User: What surface does this antibody Fv cover on its target, a non-heme iron oxygenase ferredoxin subunit from Alphaproteobacteria?

Target: MSRTGHVELWITVATQSKLAPGQILGLRIGDRHIAIYNVDGEYFATNNVCTHAFALLHEGYLDGHVIECPLHGGCFDIRNGEGLGAPIIHDLKTYETRIVGDDIQIRLPSE

Starting Fv: VH: EVQLVESGGGLVQPGGSLRLSCAASGFTYNNYTDHWVRQAPGKGLEWVAATKPGSGYTTYADSVKGRFTISADTSKNTAYLQMNSLRAEDTAVYYCARKVLYEGILRMYWGQGTLVTVSS VL: DIQMTQSPSSLSASVGDRVTITCRASQSILDLVAWYQQKPGKAPKLLIYSADTLESGVPSRFSGSRSGTDFTLTISSLQPEDFATYYCQQLLGSTTFGQGTKVEIK

Computed backbone of the complex, before any changes:
Amino acid sequence: MSRTGHVELWITVATQSKLAPGQILGLRIGDRHIAIYNVDGEYFATNNVCTHAFALLHEGYLDGHVIECPLHGGCFDIRNGEGLGAPIIHDLKTYETRIVGDDIQIRLPSE
Amino acid sequence: EVQLVESGGGLVQPGGSLRLSCAASGFTYNNYTDHWVRQAPGKGLEWVAATKPGSGYTTYADSVKGRFTISADTSKNTAYLQMNSLRAEDTAVYYCARKVLYEGILRMYWGQGTLVTVSS
Amino acid sequence: DIQMTQSPSSLSASVGDRVTITCRASQSILDLVAWYQQKPGKAPKLLIYSADTLESGVPSRFSGSRSGTDFTLTISSLQPEDFATYYCQQLLGSTTFGQGTKVEIK
């Protein structure tokens, strides 16, 4: 904290048993809508609302590290939030993840 | 403070055309869709059309497809509704609305509306 | 299209009554629902967003809740200024509205 000026806020979002490989969990934390992805036992987190026409990404199609929005086929790389071509013109916010015991956690800004 | 101001409403005969404008100001968020929502006298809210400025995305209610065209000019922060082949049932207050995605929150902001009357 | 079925279409109540208005979504939309109050001649005013979060400046007698695809707006103790029409809205995609509920004060 002291060297960076930031307070890390790690929030448990699920247990590993609740999110099988290939599945996506959509949930709300405070005012944020977040999607959690399991890609072969590795976990990723992004905002759950597609930046194009505002559909829910957890209802989309996950192939490797690419999430396809269910509404108009917009694609993102879940590792960094990069939009992968038309119709996407805004990137997707991502969150750091970690595993503590059986808990899947994400890092949120403290403020 | 954010503001949406509609203009271009008025009286028009059936079969006529009218163009509505919606000027946005004070918005600092760049991820949004612009919408038109109408309300006929004594009736509920009816979504009409939407666009994602900069992406080419447009979508319309079935009741207006082929007659109305939504567009946007991002350099002027303005959305438009071109209304052709107007019918009496298109009489309504037309609201401009902006749906904004910020920090995972979806929120809609509204203008005060402009009246369109379609009457002989 | 996601349909929002709102009920009742109208109700009459006395000052102090607890009022409940419901909307049902035709498919899962999580909590992406807003509730509006509209008085004659005015644009809709946001009361509740994300199904249960009170908009700033809205009195605490208003609350919202979600159970699956069922959404509820509650006014815990109706006041004279609450005479209005109320709408639910789903915020995904093109967005759709409930049919509205007119609340009349007896």
């Amino acid at each position: 904290m002291s060297r960076t000026g930031h307070v890390e806020l790690w929030i448990t979002v699920a247990t590993q048993s609740k999110l099988a490989p290939g599945q996506i969990l959509g949930l709300r934390i405070g005012d944020r809508h977040i999607a959690i992805y399991n890609v072969d036992g590795e976990y990723f987190a992004t905002n759950n609302v597609c930046t194009h026409a505002f559909a829910l990404l957890h209802e989309g199609y996950l192939d490797g590290h690419v999430i396809e929005c269910p509404l108009h086929g917009g694609c993102f790389d879940i590792r960094n939030g990069e939009g992968l071509g038309a119709p996407i013109i805004h990137d997707l916010k991502t969150y750091e993840t970690r595993i503590v015991g059986d808990d899947i956690q994400i890092r949120l800004p403290s403020e | 403070e954010v503001q949406l101001v509609e203009s271009g409403g008025g009286l028009v005969q059936p079969g006529g055309s009218l163009r509505l404008s919606c000027a946005a100001s004070g918005f600092t968020y760049n991820n949004y869709t612009d919408h038109w929502v109408r309300q006929a006298p004594g009736k509920g809210l009816e979504w009409v059309a939407a666009t994602k400025p900069g992406s080419g995305y447009t979508t319309y209610a079935d009741s207006v497809k082929g007659r109305f065209t939504i567009s946007a000019d991002t350099s002027k922060n303005t959305a438009y509704l071109q209304m052709n082949s107007l019918r009496a049932e298109d009489t309504a207050v037309y609201y401009c609305a902006r749906k904004v995605l910020y920090e995972g929150i979806l929120r809609m902001y509204w203008g005060q509306g402009t009246l369109v009357t379609v009457s002989s | 299209d996601i349909q929002m079925t709102q009920s009742p279409s109208s109700l009459s109540a006395s000052v102090g009554d607890r009022v409940t208005i419901t909307c049902r979504a035709s498919q899962s939309i999580l909590d992406l629902v807003a509730w509006y109050q509209q008085k004659p001649g005015k644009a809709p005013k946001l009361l509740i967003y994300s199904a249960d979060t009170l908009e700033s400046g809205v009195p605490s007698r208003f609350s919202g809740s979600r159970s699956g695809t069922d959404f509820t707006l509650t006014i815990s103790s109706l006041q004279p200024e609450d005479f209005a029409t109320y709408y639910c809205q789903q915020l995904l995609g093109s967005t759709t509205f409930g049919q509205g509920t007119k609340v009349e004060i007896k």

Reply: It covers a hydrophobic patch formed by V49, F54 and L56, several surrounding histidines, and a charged stretch that includes R28 and R32. Target residues have no prefix, while H: and L: mark the binder's heavy and light chains, each numbered sequentially rather than by an antibody scheme. All structures and binding effects here are computed, not measured.

User: Is L:L30E tolerated without loss of affinity?

Reply: Yes, predicted affinity is about unchanged. In CDR-L1, glutamate lies against L56 and H58 as leucine does, so this spot seems to accept a charge. Elsewhere, H:K52 picks up I89. The starting design remains the baseline.

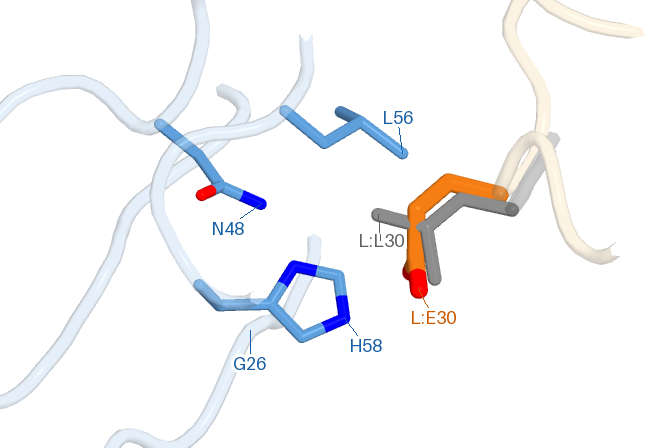
L:L30E near L56 and H58, with the old side chain gray, the new one orange and target residues blue. In every panel, a dashed line is a polar contact in that particular model; the description keeps to bonds found in a majority of the models.

User: How does binding shift, if at all, with H:T33I, H:E103D and H:G104S?

Reply: It shifts upward in the prediction, and all three enter the baseline. In CDR-H1, H:I33 keeps threonine's contact with F54 and adds A53. In CDR-H3, the shorter H:D103 retains the R32 salt bridge, forms another with K93 and hydrogen-bonds to N47. H:S104 preserves glycine's backbone bond to H33, adds a bond to that residue's backbone, and rests against H33 and N47. H:N31 gains a bond to the T51 backbone, while H:N30 loses its bond to H90. The richer polar network may help, but no single mutation can take the credit.

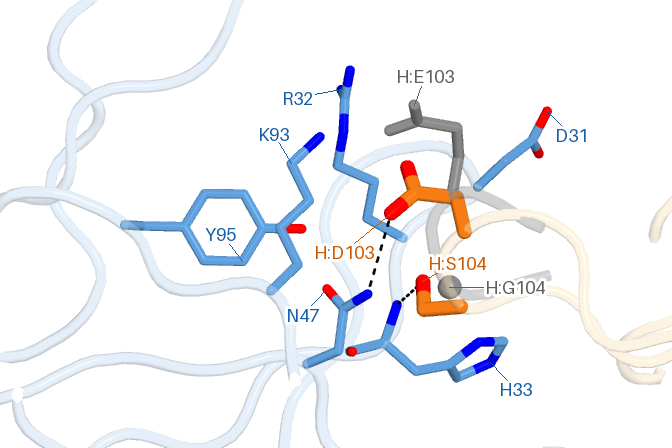
H:G104S and H:E103D among R32, H33, N47 and K93.

User: Predict the consequence of H:Y32S with H:S104N for target engagement.

Reply: Probably weaker engagement, so the baseline stands. H:Y32 in CDR-H1 only grazes F54, whereas H:S104 fits against H33 and N47. Asparagine may be too large there, but the variant has no reliable modelled placement to show it.

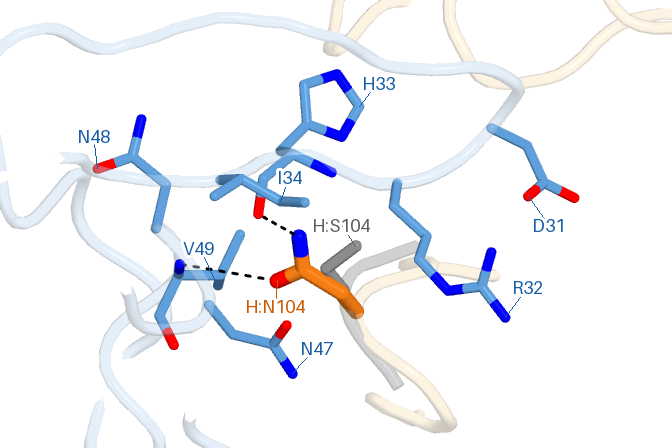
H:S104N near H33, N47 and V49.

User: Does affinity hold up with L:L32F?

Reply: Yes, and predicted affinity even improves greatly. In the baseline, this CDR-L1 leucine touches only H33, while phenylalanine spans H33, V49 and L56. Its broad ring plausibly buries more of the hydrophobic patch. H:N30 also regains its H90 hydrogen bond, and H:Y57 forms one with H72. The mutation is carried forward.

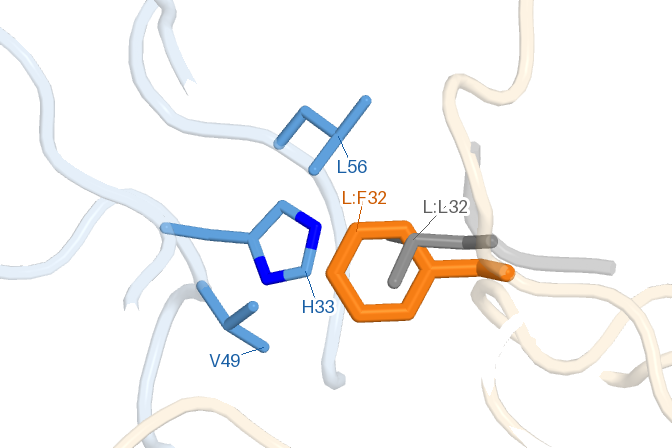
L:L32F beside H33, V49 and L56.

User: Which way, if any, does binding move with L:L92V and L:G93I?

Reply: Predicted binding moves downward, and neither is kept. In CDR-L3, valine still meets L56. Isoleucine reaches L71 but gives up glycine's backbone-to-backbone hydrogen bond with F54, and the bond between H:Y57 and H72 also disappears. Glycine may allow a loop shape that a branched residue resists.

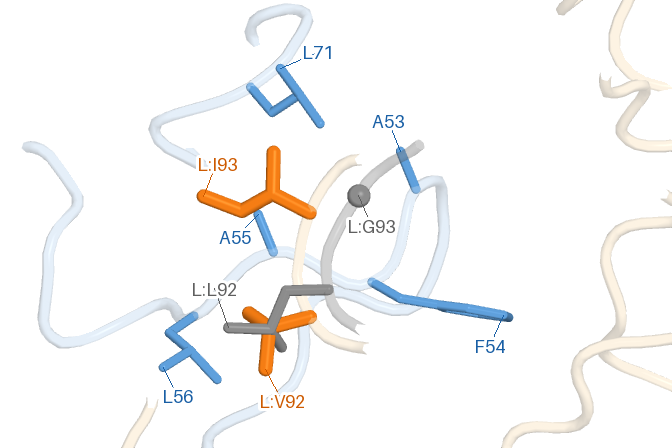
L:L92V and L:G93I near F54, L56 and L71.

User: What do H:I33Y and H:K99L mean for engagement?

Reply: Probably stronger engagement, and both join the baseline. H:Y33 stays on F54 and trades A53 for H52, whose backbone it also hydrogen-bonds. In CDR-H3, H:L99 contacts F54 as lysine does, without bringing a charge to that nonpolar ring. H:Y57 lets go of A53. Either mutation, or both, could account for the gain.

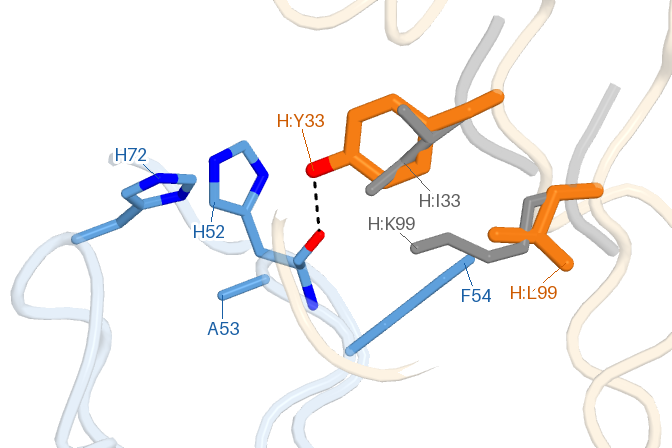
H:I33Y and H:K99L around H52, A53 and F54.

User: Can the binder take H:I105Y, L:F32N and L:D52W without losing affinity?

Reply: No, predicted affinity falls sharply, and the baseline is unchanged. No dependable bound structure emerges, so only the old contacts offer clues: H:I105 in CDR-H3 touches D31, L:F32 covers H33, V49 and L56, and L:D52 in CDR-L2 pairs with R28. Removing both that aromatic cover and a salt bridge is a plausible cause.

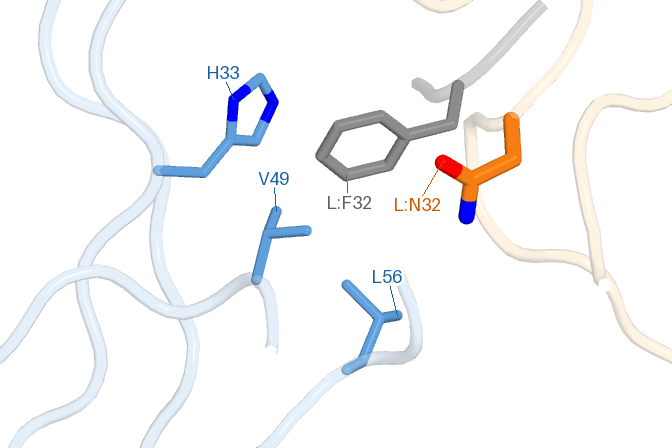
L:F32N laid onto the baseline's pose, beside H33, V49 and L56.

User: How does binding respond, if at all, to L:L92W?

Reply: Computed binding drops steeply, so leucine stays. Tryptophan keeps the L56 contact and adds L71, which does not explain the loss. Its bulk may simply fit poorly.

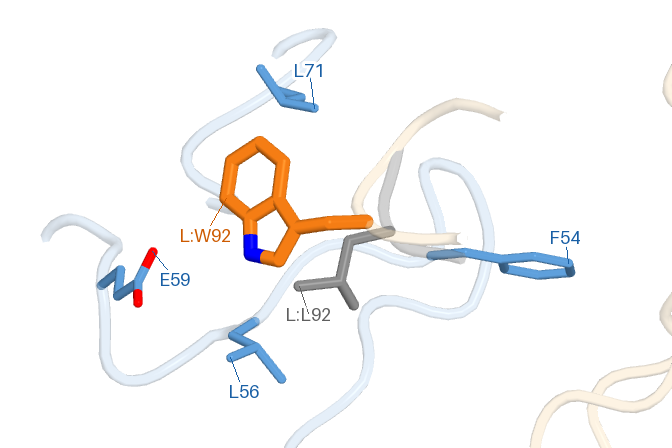
L:L92W near L56, E59 and L71.

User: Predict engagement for a round with H:L99F, L:L30V and L:D31G.

Reply: Probably much weaker, and none is retained. In the baseline, H:L99 meets F54, L:L30 meets L56 and H58, and L:D31 forms a salt bridge with R28. Glycine cannot supply that charge pair, but the variant's position on the target is too uncertain to assign a cause.

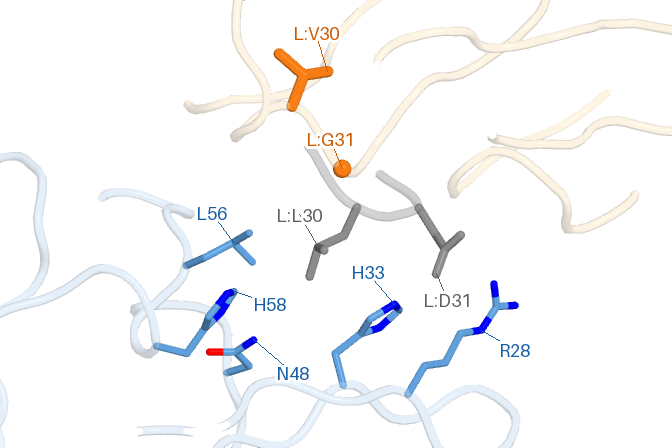
L:L30V and L:D31G laid onto the baseline's pose, near R28, L56 and H58.

User: Are H:Y33T, H:D103E and L:F32L tolerated together?

Reply: No, much of the predicted affinity is lost, and the baseline holds. Each restores a starting residue. Threonine keeps F54 but loses H52, glutamate loses K93 and the side-chain bond to N47, and leucine loses V49. H:N31 also releases T51 and F54, and H:Y57 its bond to H72. Gains elsewhere, including a bond from L:D31 to H33, apparently fail to compensate.

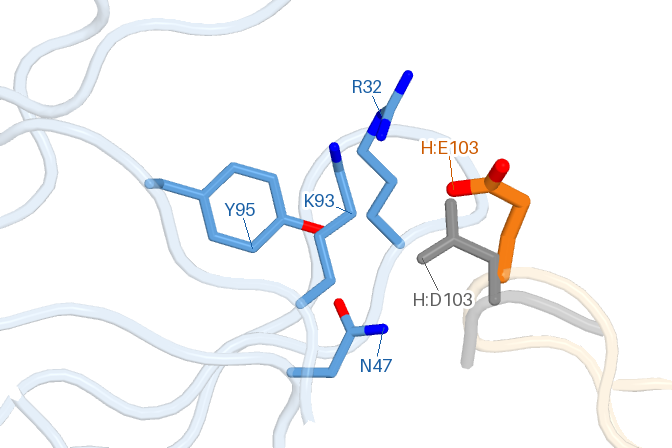
H:D103E among R32, N47 and K93.

User: Does binding shift with L:L30M?

Reply: It is predicted to shift upward, and methionine becomes part of the baseline. It holds leucine's contacts with L56 and H58 and extends to L27. A longer, flexible nonpolar chain seems to reach surface that leucine misses.

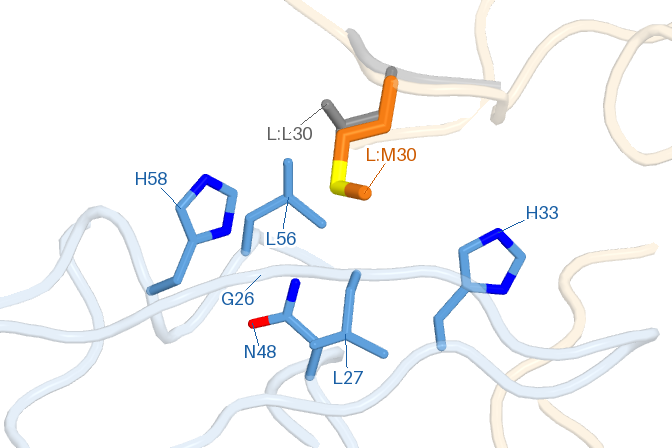
L:L30M beside L27, L56 and H58.

User: What happens to engagement with H:G54A, H:L101R and L:L92T?

Reply: It probably weakens greatly, so all three are dropped. In the baseline, H:G54 in CDR-H2 just brushes I89, H:L101 in CDR-H3 nestles against V49, T51 and F54, and L:L92 touches L56. Burying arginine's charge in that largely nonpolar site could be costly, though there is no trustworthy model of the complex to confirm it.

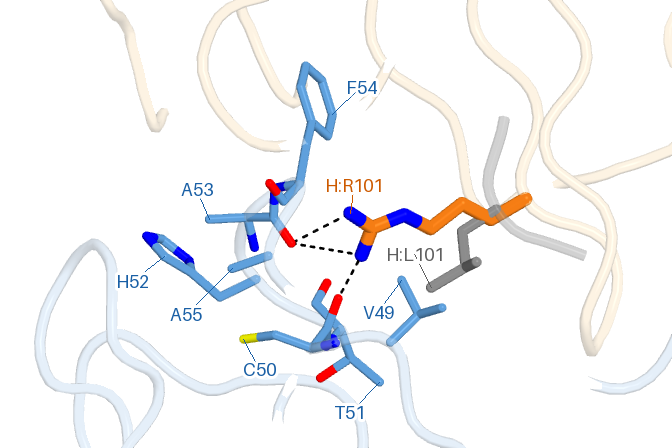
H:L101R near V49, T51 and F54.

User: Is affinity preserved with H:Y57R and H:L101S?

Reply: No, expected affinity is far lower, leaving the baseline as it is. In CDR-H2, arginine maintains tyrosine's packing and hydrogen bond with H72 and adds H52. Serine still touches F54 but loses V49 and T51, while the bonds from H:N31 to T51 and from H:D103 to N47 vanish. Leucine may brace its neighbours, although this round does not isolate it.

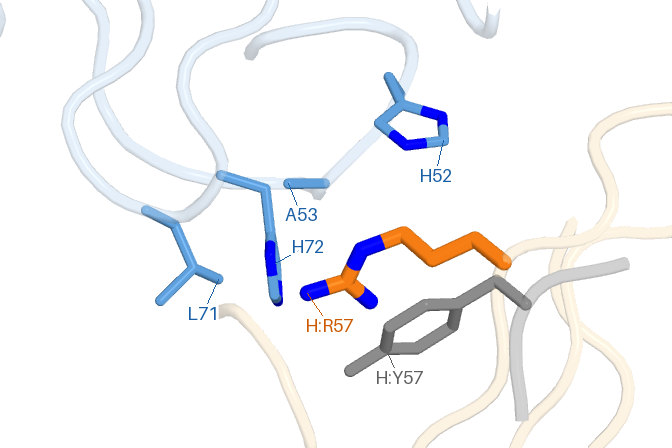
H:Y57R beside H52 and H72.

User: How, if at all, do H:S104Y and L:M30V shift binding?

Reply: Far downward in the prediction, so neither is adopted. Tyrosine keeps the backbone bond to H33 but lies against D31 and R32, abandoning serine's other contacts with H33 and N47. H:D103 loses its R32 salt bridge, perhaps through crowding. Valine retains L56 but falls short of L27 and H58, while L:D31 gains contact with H33.

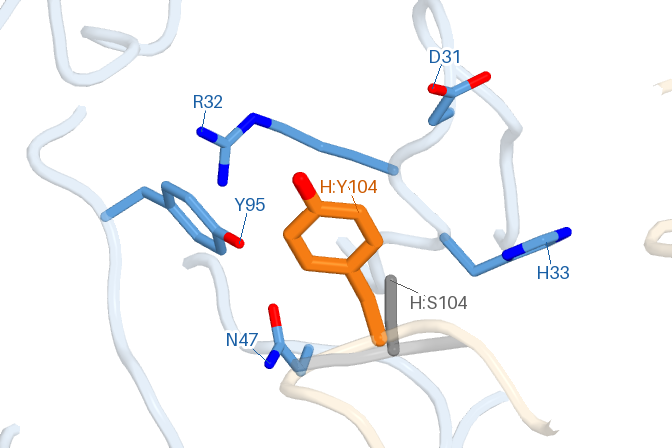
H:S104Y among D31, R32, H33 and N47.

User: Predict the effect of H:N31P on engagement.

Reply: Probably much weaker engagement, so asparagine remains. This CDR-H1 residue hydrogen-bonds to the T51 backbone and rests on F54 and H90. Proline cannot donate such a bond and may bend the loop, but the variant cannot be placed with confidence.

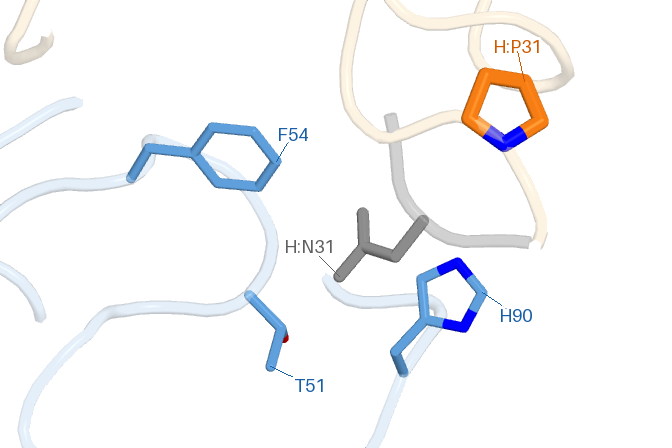
H:N31P laid onto the baseline's pose, near T51, F54 and H90.

User: Is L:L92Y tolerated without loss of affinity?

Reply: No, predicted affinity declines, and leucine is kept. Tyrosine retains L56, adds A55, and hydrogen-bonds to E59 and the L56 backbone, so the contacts do not explain the result. The new bonds may not repay the cost of accommodating a larger ring and stripping water from polar groups.

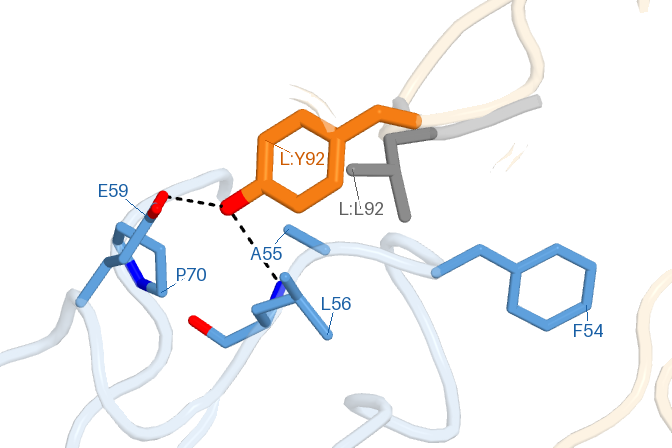
L:L92Y beside A55, L56 and E59.

User: Which design comes out best overall?

Reply: The one carrying H:T33Y, H:K99L, H:E103D, H:G104S, L:L30M and L:L32F. It is predicted to bind far better than the start, with a confidently modelled interface.

Final Fv: VH: EVQLVESGGGLVQPGGSLRLSCAASGFTYNNYYDHWVRQAPGKGLEWVAATKPGSGYTTYADSVKGRFTISADTSKNTAYLQMNSLRAEDTAVYYCARLVLYDSILRMYWGQGTLVTVSS VL: DIQMTQSPSSLSASVGDRVTITCRASQSIMDFVAWYQQKPGKAPKLLIYSADTLESGVPSRFSGSRSGTDFTLTISSLQPEDFATYYCQQLLGSTTFGQGTKVEIK

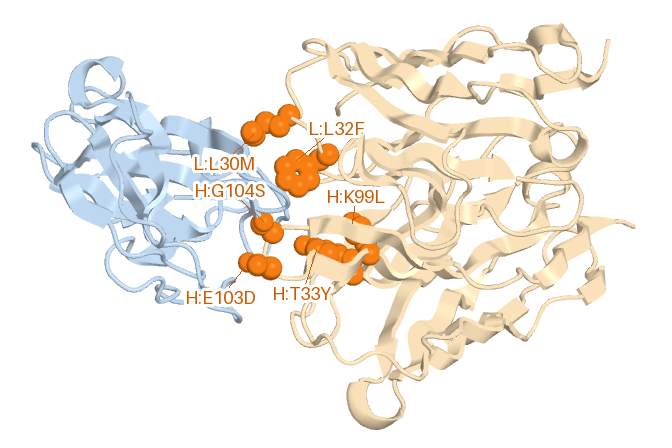
The final complex, with the target pale blue, the binder pale orange and side chains that differ from the start as orange spheres.

User: What does this target want from a binder?

Reply: The predictions favor well-fitted hydrophobic cover over V49, F54 and L56. The clearest evidence, from single mutations, supports an aromatic ring at L:F32, a long flexible chain at L:M30 and a moderately sized aliphatic one at L:L92. H:Y33, H:L99 and H:L101 surround F54, though their support comes from combined changes.

Around that core, they favor short polar side chains: H:N31 for the T51 backbone, H:D103 for R32, K93 and N47, and H:S104 for H33, with acidic L:D31 and L:D52 facing R28.

They argue against large aromatics replacing L:L92 and proline replacing H:N31. Less directly, they discourage enlarging H:S104 or L:G93, making H:L101 polar or charged, and removing the acids beside R28.